Designing a nanobody against an alphaproteobacterial PAS domain-containing protein

Target sequence: MDLPLPLIPHLVVIDVVGSPMDFRCRFWGTWHVQFHGYDQTNKLVSELDPPPYSELLSQQYKHTIKMREPQLFVQRIPVKRDLWAITELSRFPLSNDGETVTNILSVELPFGDTSEVHEYFSGPD

Starting nanobody: EVQLVESGGGLVQPGGSLRLSCAASGFTISSYRMAWFRQAPGKEREFVAESFNRDSTVYGASVVGRFTMSRDDSKNTVYLQMNSLRAEDTAVYYCAATPSSSRSFDYDYWGQGTLVTVSS

Structure prediction before any mutation:
Amino acid sequence: MDLPLPLIPHLVVIDVVGSPMDFRCRFWGTWHVQFHGYDQTNKLVSELDPPPYSELLSQQYKHTIKMREPQLFVQRIPVKRDLWAITELSRFPLSNDGETVTNILSVELPFGDTSEVHEYFSGPD
Amino acid sequence: EVQLVESGGGLVQPGGSLRLSCAASGFTISSYRMAWFRQAPGKEREFVAESFNRDSTVYGASVVGRFTMSRDDSKNTVYLQMNSLRAEDTAVYYCAATPSSSRSFDYDYWGQGTLVTVSS
């Protein structure tokens, strides 16, 4: 799958690994580092903190595997006390043989007025 | 005892809107994943939407952009706002729930369903 260059910073790629099923981050795009403040590259989802975050990601990845087609998630993300941004997160299940999902690609984009998000990150708070 | 009770179904014309409700009792929805499924006659049950928590929701491809799921914690209720309805949306709609900590692909609790008919 070819992604437009402007979307690559918004990309996360995970490998489906292990028995029992787990997920390892292969690629954590630079937008995610800047927006979320951390880099998950090479980390296992089962080992992420806090546990509710680990559980949420695992559930979303497992859901995407079960559905075997692109899935759209809508998320509320705090950007400031009592101020939220909405993001859209598309997850794409990938298979080398058409049968077993081996990877999941995720692209996350702000869903709303980007000027509000820009003002937040540019402000003196 | 856990119960999920759907309501709001009915007859609507193509292009119309309906809002479904699923009132939960016996648990607090804030600690549960809540989902909507639908089943048309002669078809397998189809995933519609799931709220993982108050902040994260996933939609099935056939309804994305048209349906919106939401929660009202004060009423212990989830909603499905259905806009731009099509004949293909005709089905019995079911609410389902499982604890947020569940590692199962299945849901522990299901409602009885509410019928939505989209017909001119």

The site combines a helical surface of the target (Leu56, Gln59, Gln60, Lys62, His63, Lys66, Met67) with a strand running from Gln71 to Arg76. The nanobody's CDR2 pairs with that strand, while CDR3 and framework Phe47 meet the helix. Numbering is sequential along each chain, not by an antibody scheme. Every structure and outcome here is computed rather than measured. Each step alters the incumbent, the best design so far.

Step 1. Q: What follows from V58W in CDR2 with F105E in CDR3? A: A predicted loss. Val58 lies against target His63 and Phe73; the bulkier tryptophan keeps Phe73 but trades His63 for Leu56 and Gln60. Glu105 touches target Lys62 but gives up phenylalanine's contacts with Lys66. The pose shifts, and binder Phe52 leaves target Gln60 and Phe73. Either swap could be responsible.

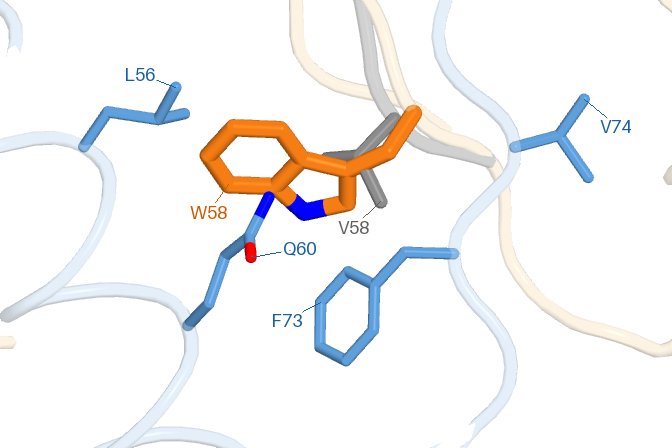
V58W near target Leu56, Gln60 and Phe73, with the old binder laid onto the new pose (old side chain gray, new orange, target blue). Here and below, any dashes link polar atoms that lie close in one sampled model; the text goes by what most predictions agree on, which may be fewer bonds.

Step 2. Q: How does Y59F in CDR2 fare? A: It is expected to be a much weaker binder. Tyr59 makes a backbone hydrogen bond with target Leu72 and rests on Val74. The variant has no reliable pose, which these contacts do not explain, since only a hydroxyl is removed.

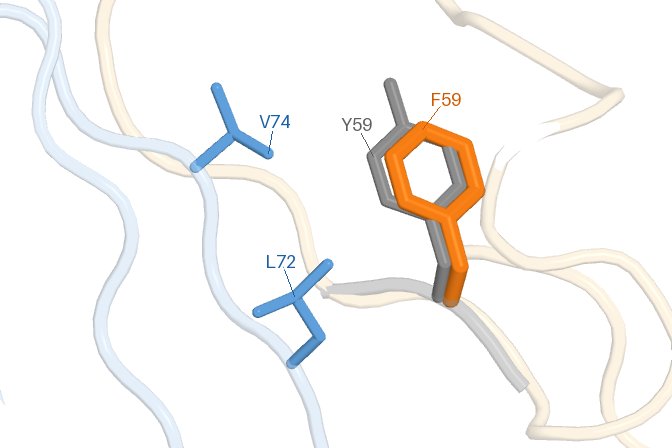
Y59F laid onto the incumbent's pose, beside target Leu72 and Val74.

Step 3. Q: What does F52L in CDR2 do? A: The modelled interaction gets far weaker. Phe52 nestles among target Leu56, Gln59, Gln60 and Phe73, while the leucine variant finds no dependable placement. A shorter, branched side chain may fill this space poorly.

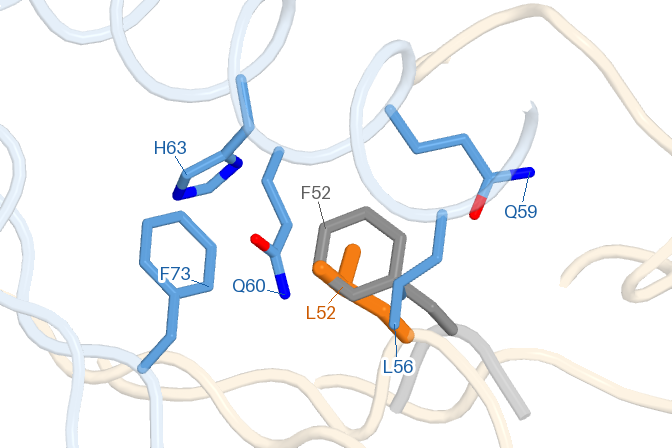
F52L among target Leu56, Gln59, Gln60 and Phe73.

Step 4. Q: What about S56R with V58I, both in CDR2? A: The pair is computed to be very unfavorable, with no convincing pose. Ser56 touches target Leu56 and hydrogen-bonds to Gln60, next to where binder Val58 meets Phe73. A long, charged arginine or isoleucine's extra carbon might disturb this patch.

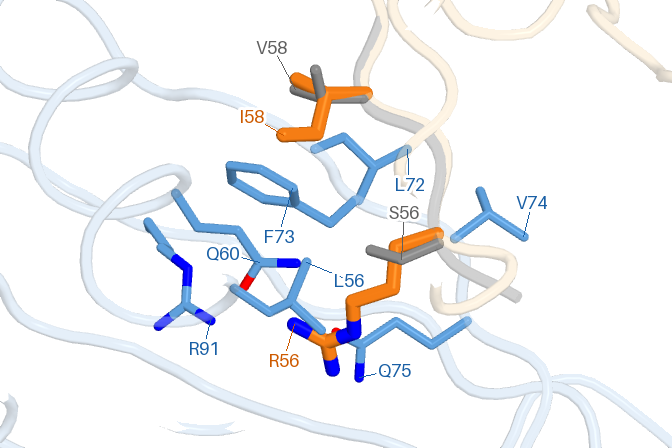
S56R and V58I laid onto the incumbent's pose, near target Leu56, Gln60 and Phe73.

Step 5. Q: How does F52L fare alongside S102G in CDR3? A: This is a large predicted loss, without a reliable pose. Ser102 only grazes target Gln59. F52L alone has the same effect, so little can be learned about the glycine.

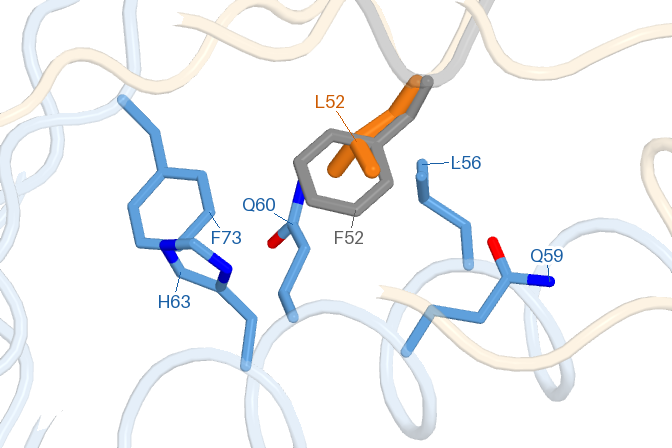
F52L laid onto the incumbent's pose, among target Leu56, Gln59, Gln60 and Phe73.

Step 6. Q: What comes of R103E in CDR3? A: It is expected to be a stronger binder and becomes the incumbent. Neither side chain touches the target consistently, so contacts do not explain the gain. A negative charge may suit a loop that approaches target Lys62 and Lys66.

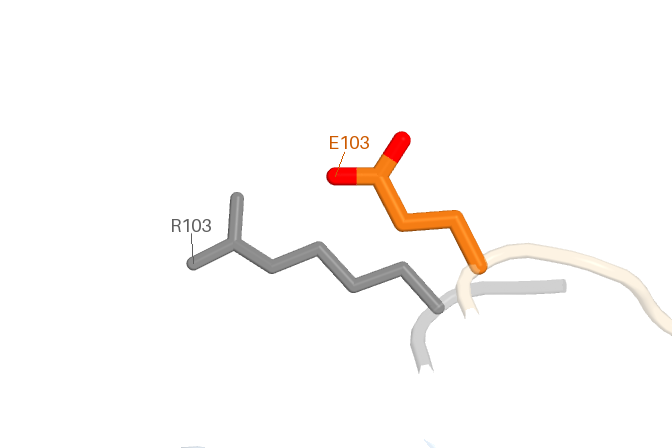
R103E, with no target residue close enough to draw.

Step 7. Q: What does F105L in CDR3 do? A: The modelled interaction gets stronger, and the swap joins R103E in the incumbent. Like phenylalanine, leucine lies against target Lys62 and Lys66, whose long carbon chains offer a greasy surface. It also restores a backbone hydrogen bond to Lys66, present at the start but absent after step 6, and binder Ser102 gains one to target Gln59. The smaller side chain may let the loop settle better.

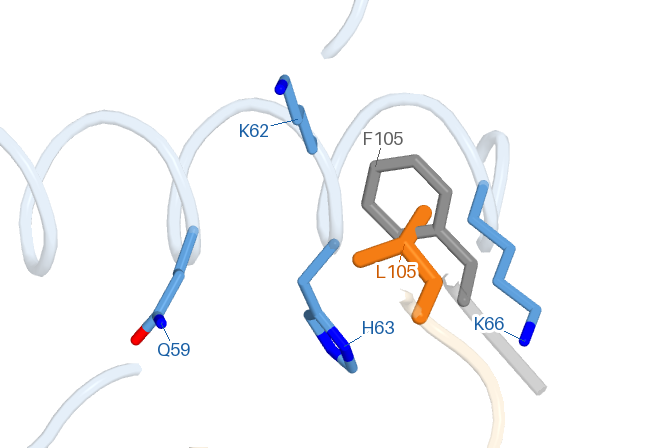
F105L beside target Gln59, Lys62, His63 and Lys66.

Step 8. Q: How do D55Y and S56V in CDR2 fare together? A: Predicted binding is about unchanged, so neither is kept. Tyr55 retains the backbone hydrogen bond with target Arg76, but its side chain moves to Trp84. Val56 exchanges serine's hydrogen bond to target Gln60 for contact with Gln75. Binder Arg54 is no longer near the like-charged target Arg76. Gains and losses may cancel.

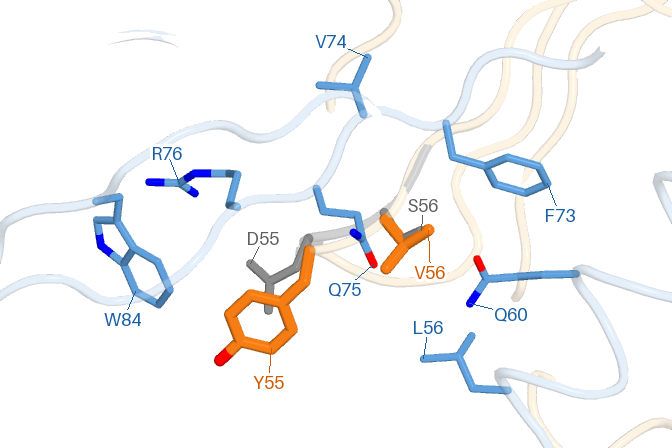
D55Y and S56V near target Gln60, Gln75, Arg76 and Trp84.

Step 9. Q: What follows from V58N in CDR2? A: It is computed to be very unfavorable, and no reliable pose emerges. Valine covers the rings of target His63 and Phe73, where a polar amide probably sheds water without finding good hydrogen-bond partners.

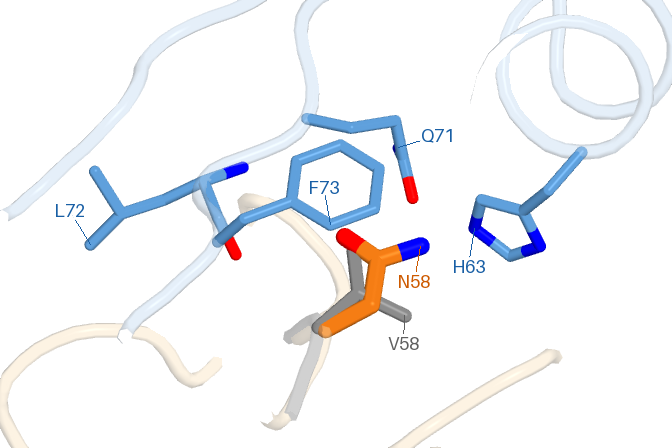
V58N laid onto the incumbent's pose, near target His63 and Phe73.

Step 10. Q: What does S56L in CDR2 do? A: The modelled interaction stays about level, and the incumbent stands. Leucine gives up serine's hydrogen bond to target Gln60 but nestles against target Leu56, Gln60, Phe73 and Gln75. The added packing apparently just offsets the lost bond.

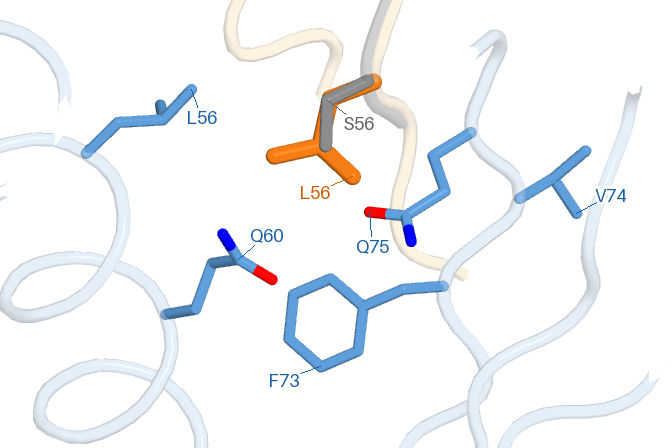
S56L among target Leu56, Gln60, Phe73 and Gln75.

Step 11. Q: How does Y59F fare on the present incumbent? A: It is computed to be roughly neutral and is not kept. Phenylalanine preserves both the backbone bond with target Leu72 and the contact with Val74. The hydroxyl looks dispensable here, unlike in step 2; perhaps the two CDR3 swaps make the pose more tolerant.

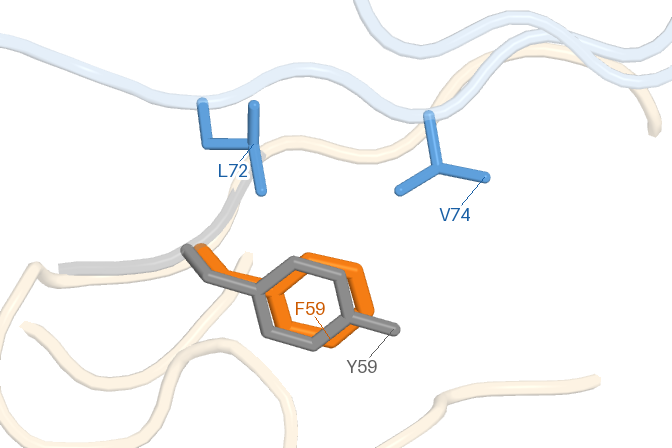
Y59F beside target Leu72 and Val74.

Step 12. Q: What comes of N53Y in CDR2? A: A large predicted loss. Asn53 only brushes target Leu56, whereas tyrosine reaches Pro52, and binder Arg54 finds target Tyr120. However, binder Tyr59 leaves target Val74, and binder Ser102 loses its bond to Gln59. The ring may win peripheral contacts at the expense of central ones.

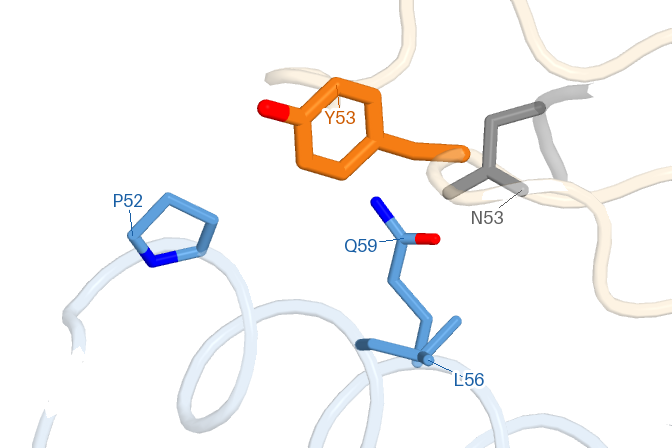
N53Y near target Pro52, Leu56 and Gln59.

Step 13. Q: What about F52I with V58G, both in CDR2? A: The variant is expected to be a far weaker binder and has no dependable pose. Both original side chains touch target Phe73. Shrinking them together plausibly leaves it poorly covered, though their effects cannot be separated.

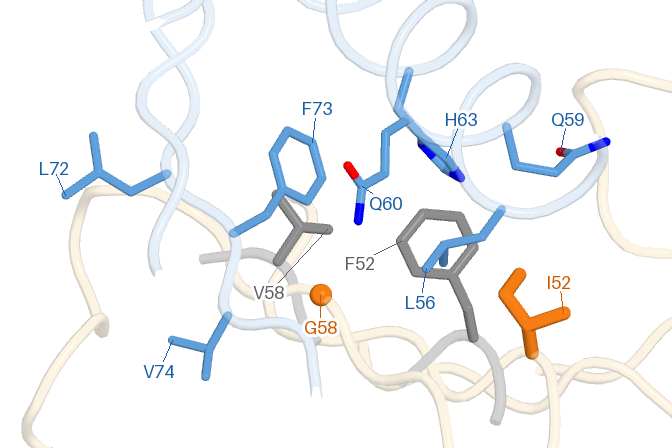
F52I and V58G near target Leu56, Gln60, His63 and Phe73.

Step 14. Q: What does D106Y in CDR3 do? A: The modelled interaction gets much weaker. Asp106 forms a salt bridge with target Lys66, which the uncharged tyrosine only skims. Losing that charge pair is the likely cause, despite a new contact between binder Ser56 and target Leu56.

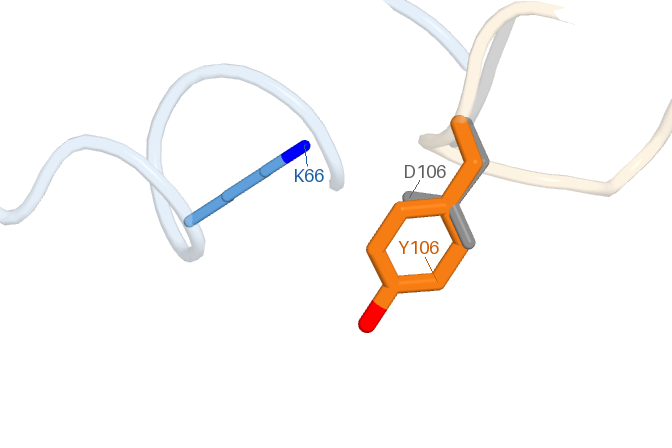
D106Y beside target Lys66.

Step 15. Q: How do N53I and V58L in CDR2 fare together? A: They are computed to be very unfavorable, with no convincing pose. Isoleucine might distort the loop near target Leu56, or leucine might fit His63 and Phe73 less well than valine. Neither swap is tested alone.

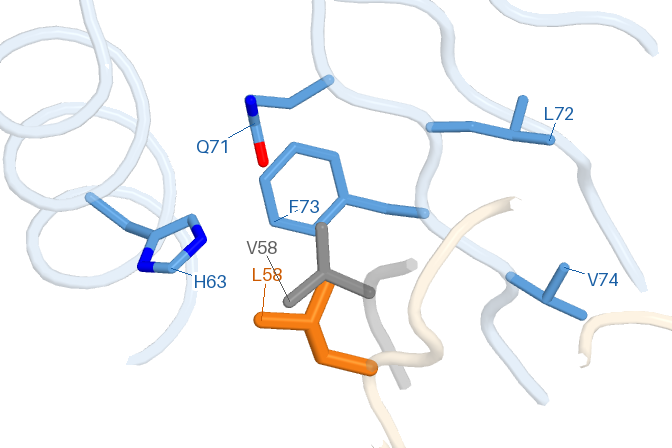
V58L near target His63 and Phe73.

Step 16. Q: What follows from F52M with S56L, both in CDR2? A: A predicted gain, and both swaps enter the incumbent. Methionine keeps phenylalanine's four target partners, Leu56, Gln59, Gln60 and Phe73. The new leucine replaces serine's hydrogen bond with the packing seen in step 10, while binder Arg33 and Ser100 lose contact with target Gln59. Since S56L alone is neutral, the gain probably comes from methionine or from the pairing: a flexible, unbranched chain may fit well beside the leucine.

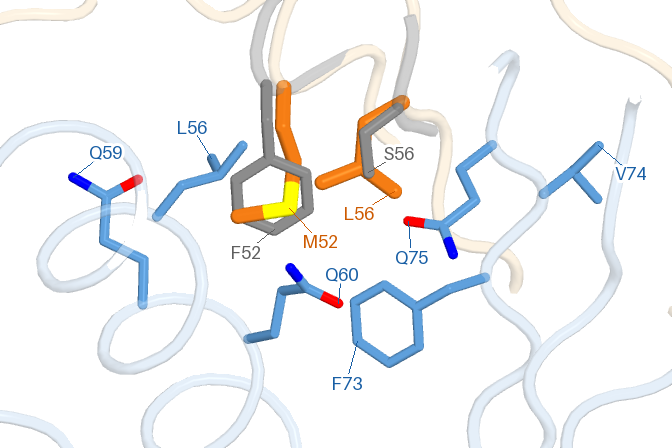
F52M and S56L among target Leu56, Gln59, Gln60, Phe73 and Gln75.

Step 17. Q: What does N53F in CDR2 do? A: It brings a large predicted loss, with no reliable pose. Asparagine's faint contact with target Leu56 does not explain this. Together with steps 12 and 15, it suggests that this position needs a small polar residue, perhaps to shape the loop.

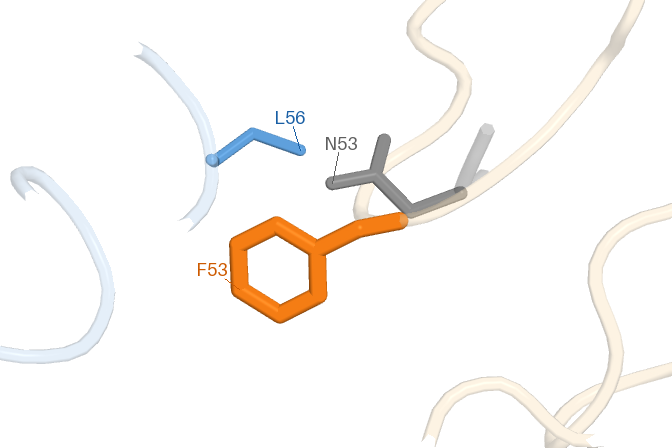
N53F laid onto the incumbent's pose, near target Leu56.

The best design comes from step 16 and carries F52M, S56L, R103E and F105L. It has a confidently modelled interface and is expected to be a much stronger binder than the start.

Final nanobody: EVQLVESGGGLVQPGGSLRLSCAASGFTISSYRMAWFRQAPGKEREFVAESMNRDLTVYGASVVGRFTMSRDDSKNTVYLQMNSLRAEDTAVYYCAATPSSSESLDYDYWGQGTLVTVSS

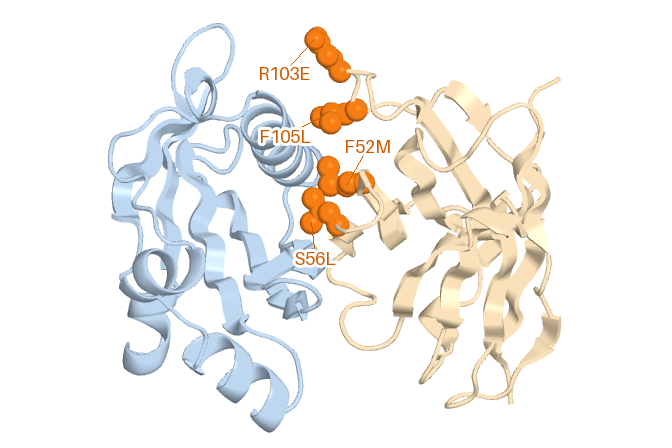
The final complex, target pale blue and binder pale orange, with changed side chains as orange spheres.

The predictions favor a CDR2 whose backbone, at positions 55, 57 and 59, pairs with target Arg76, Val74 and Leu72. They favor hydrophobic cover around target Phe73, supplied by binder Met52, Leu56 and Val58, and a tyrosine at binder position 59, where phenylalanine is tolerated only in the later background. Framework Phe47 and Val64 add untested contacts with target His63, Met67 and Leu72. In CDR3, the predictions favor Leu105 against the target's two lysines, Asp106 paired with Lys66, and glutamate over arginine at 103.

They argue against leucine at binder position 52, large hydrophobic residues at 53, and removing the charge at 106. Val58 is best left in place, since every variant that replaces it is a predicted loss, although only asparagine is tested alone.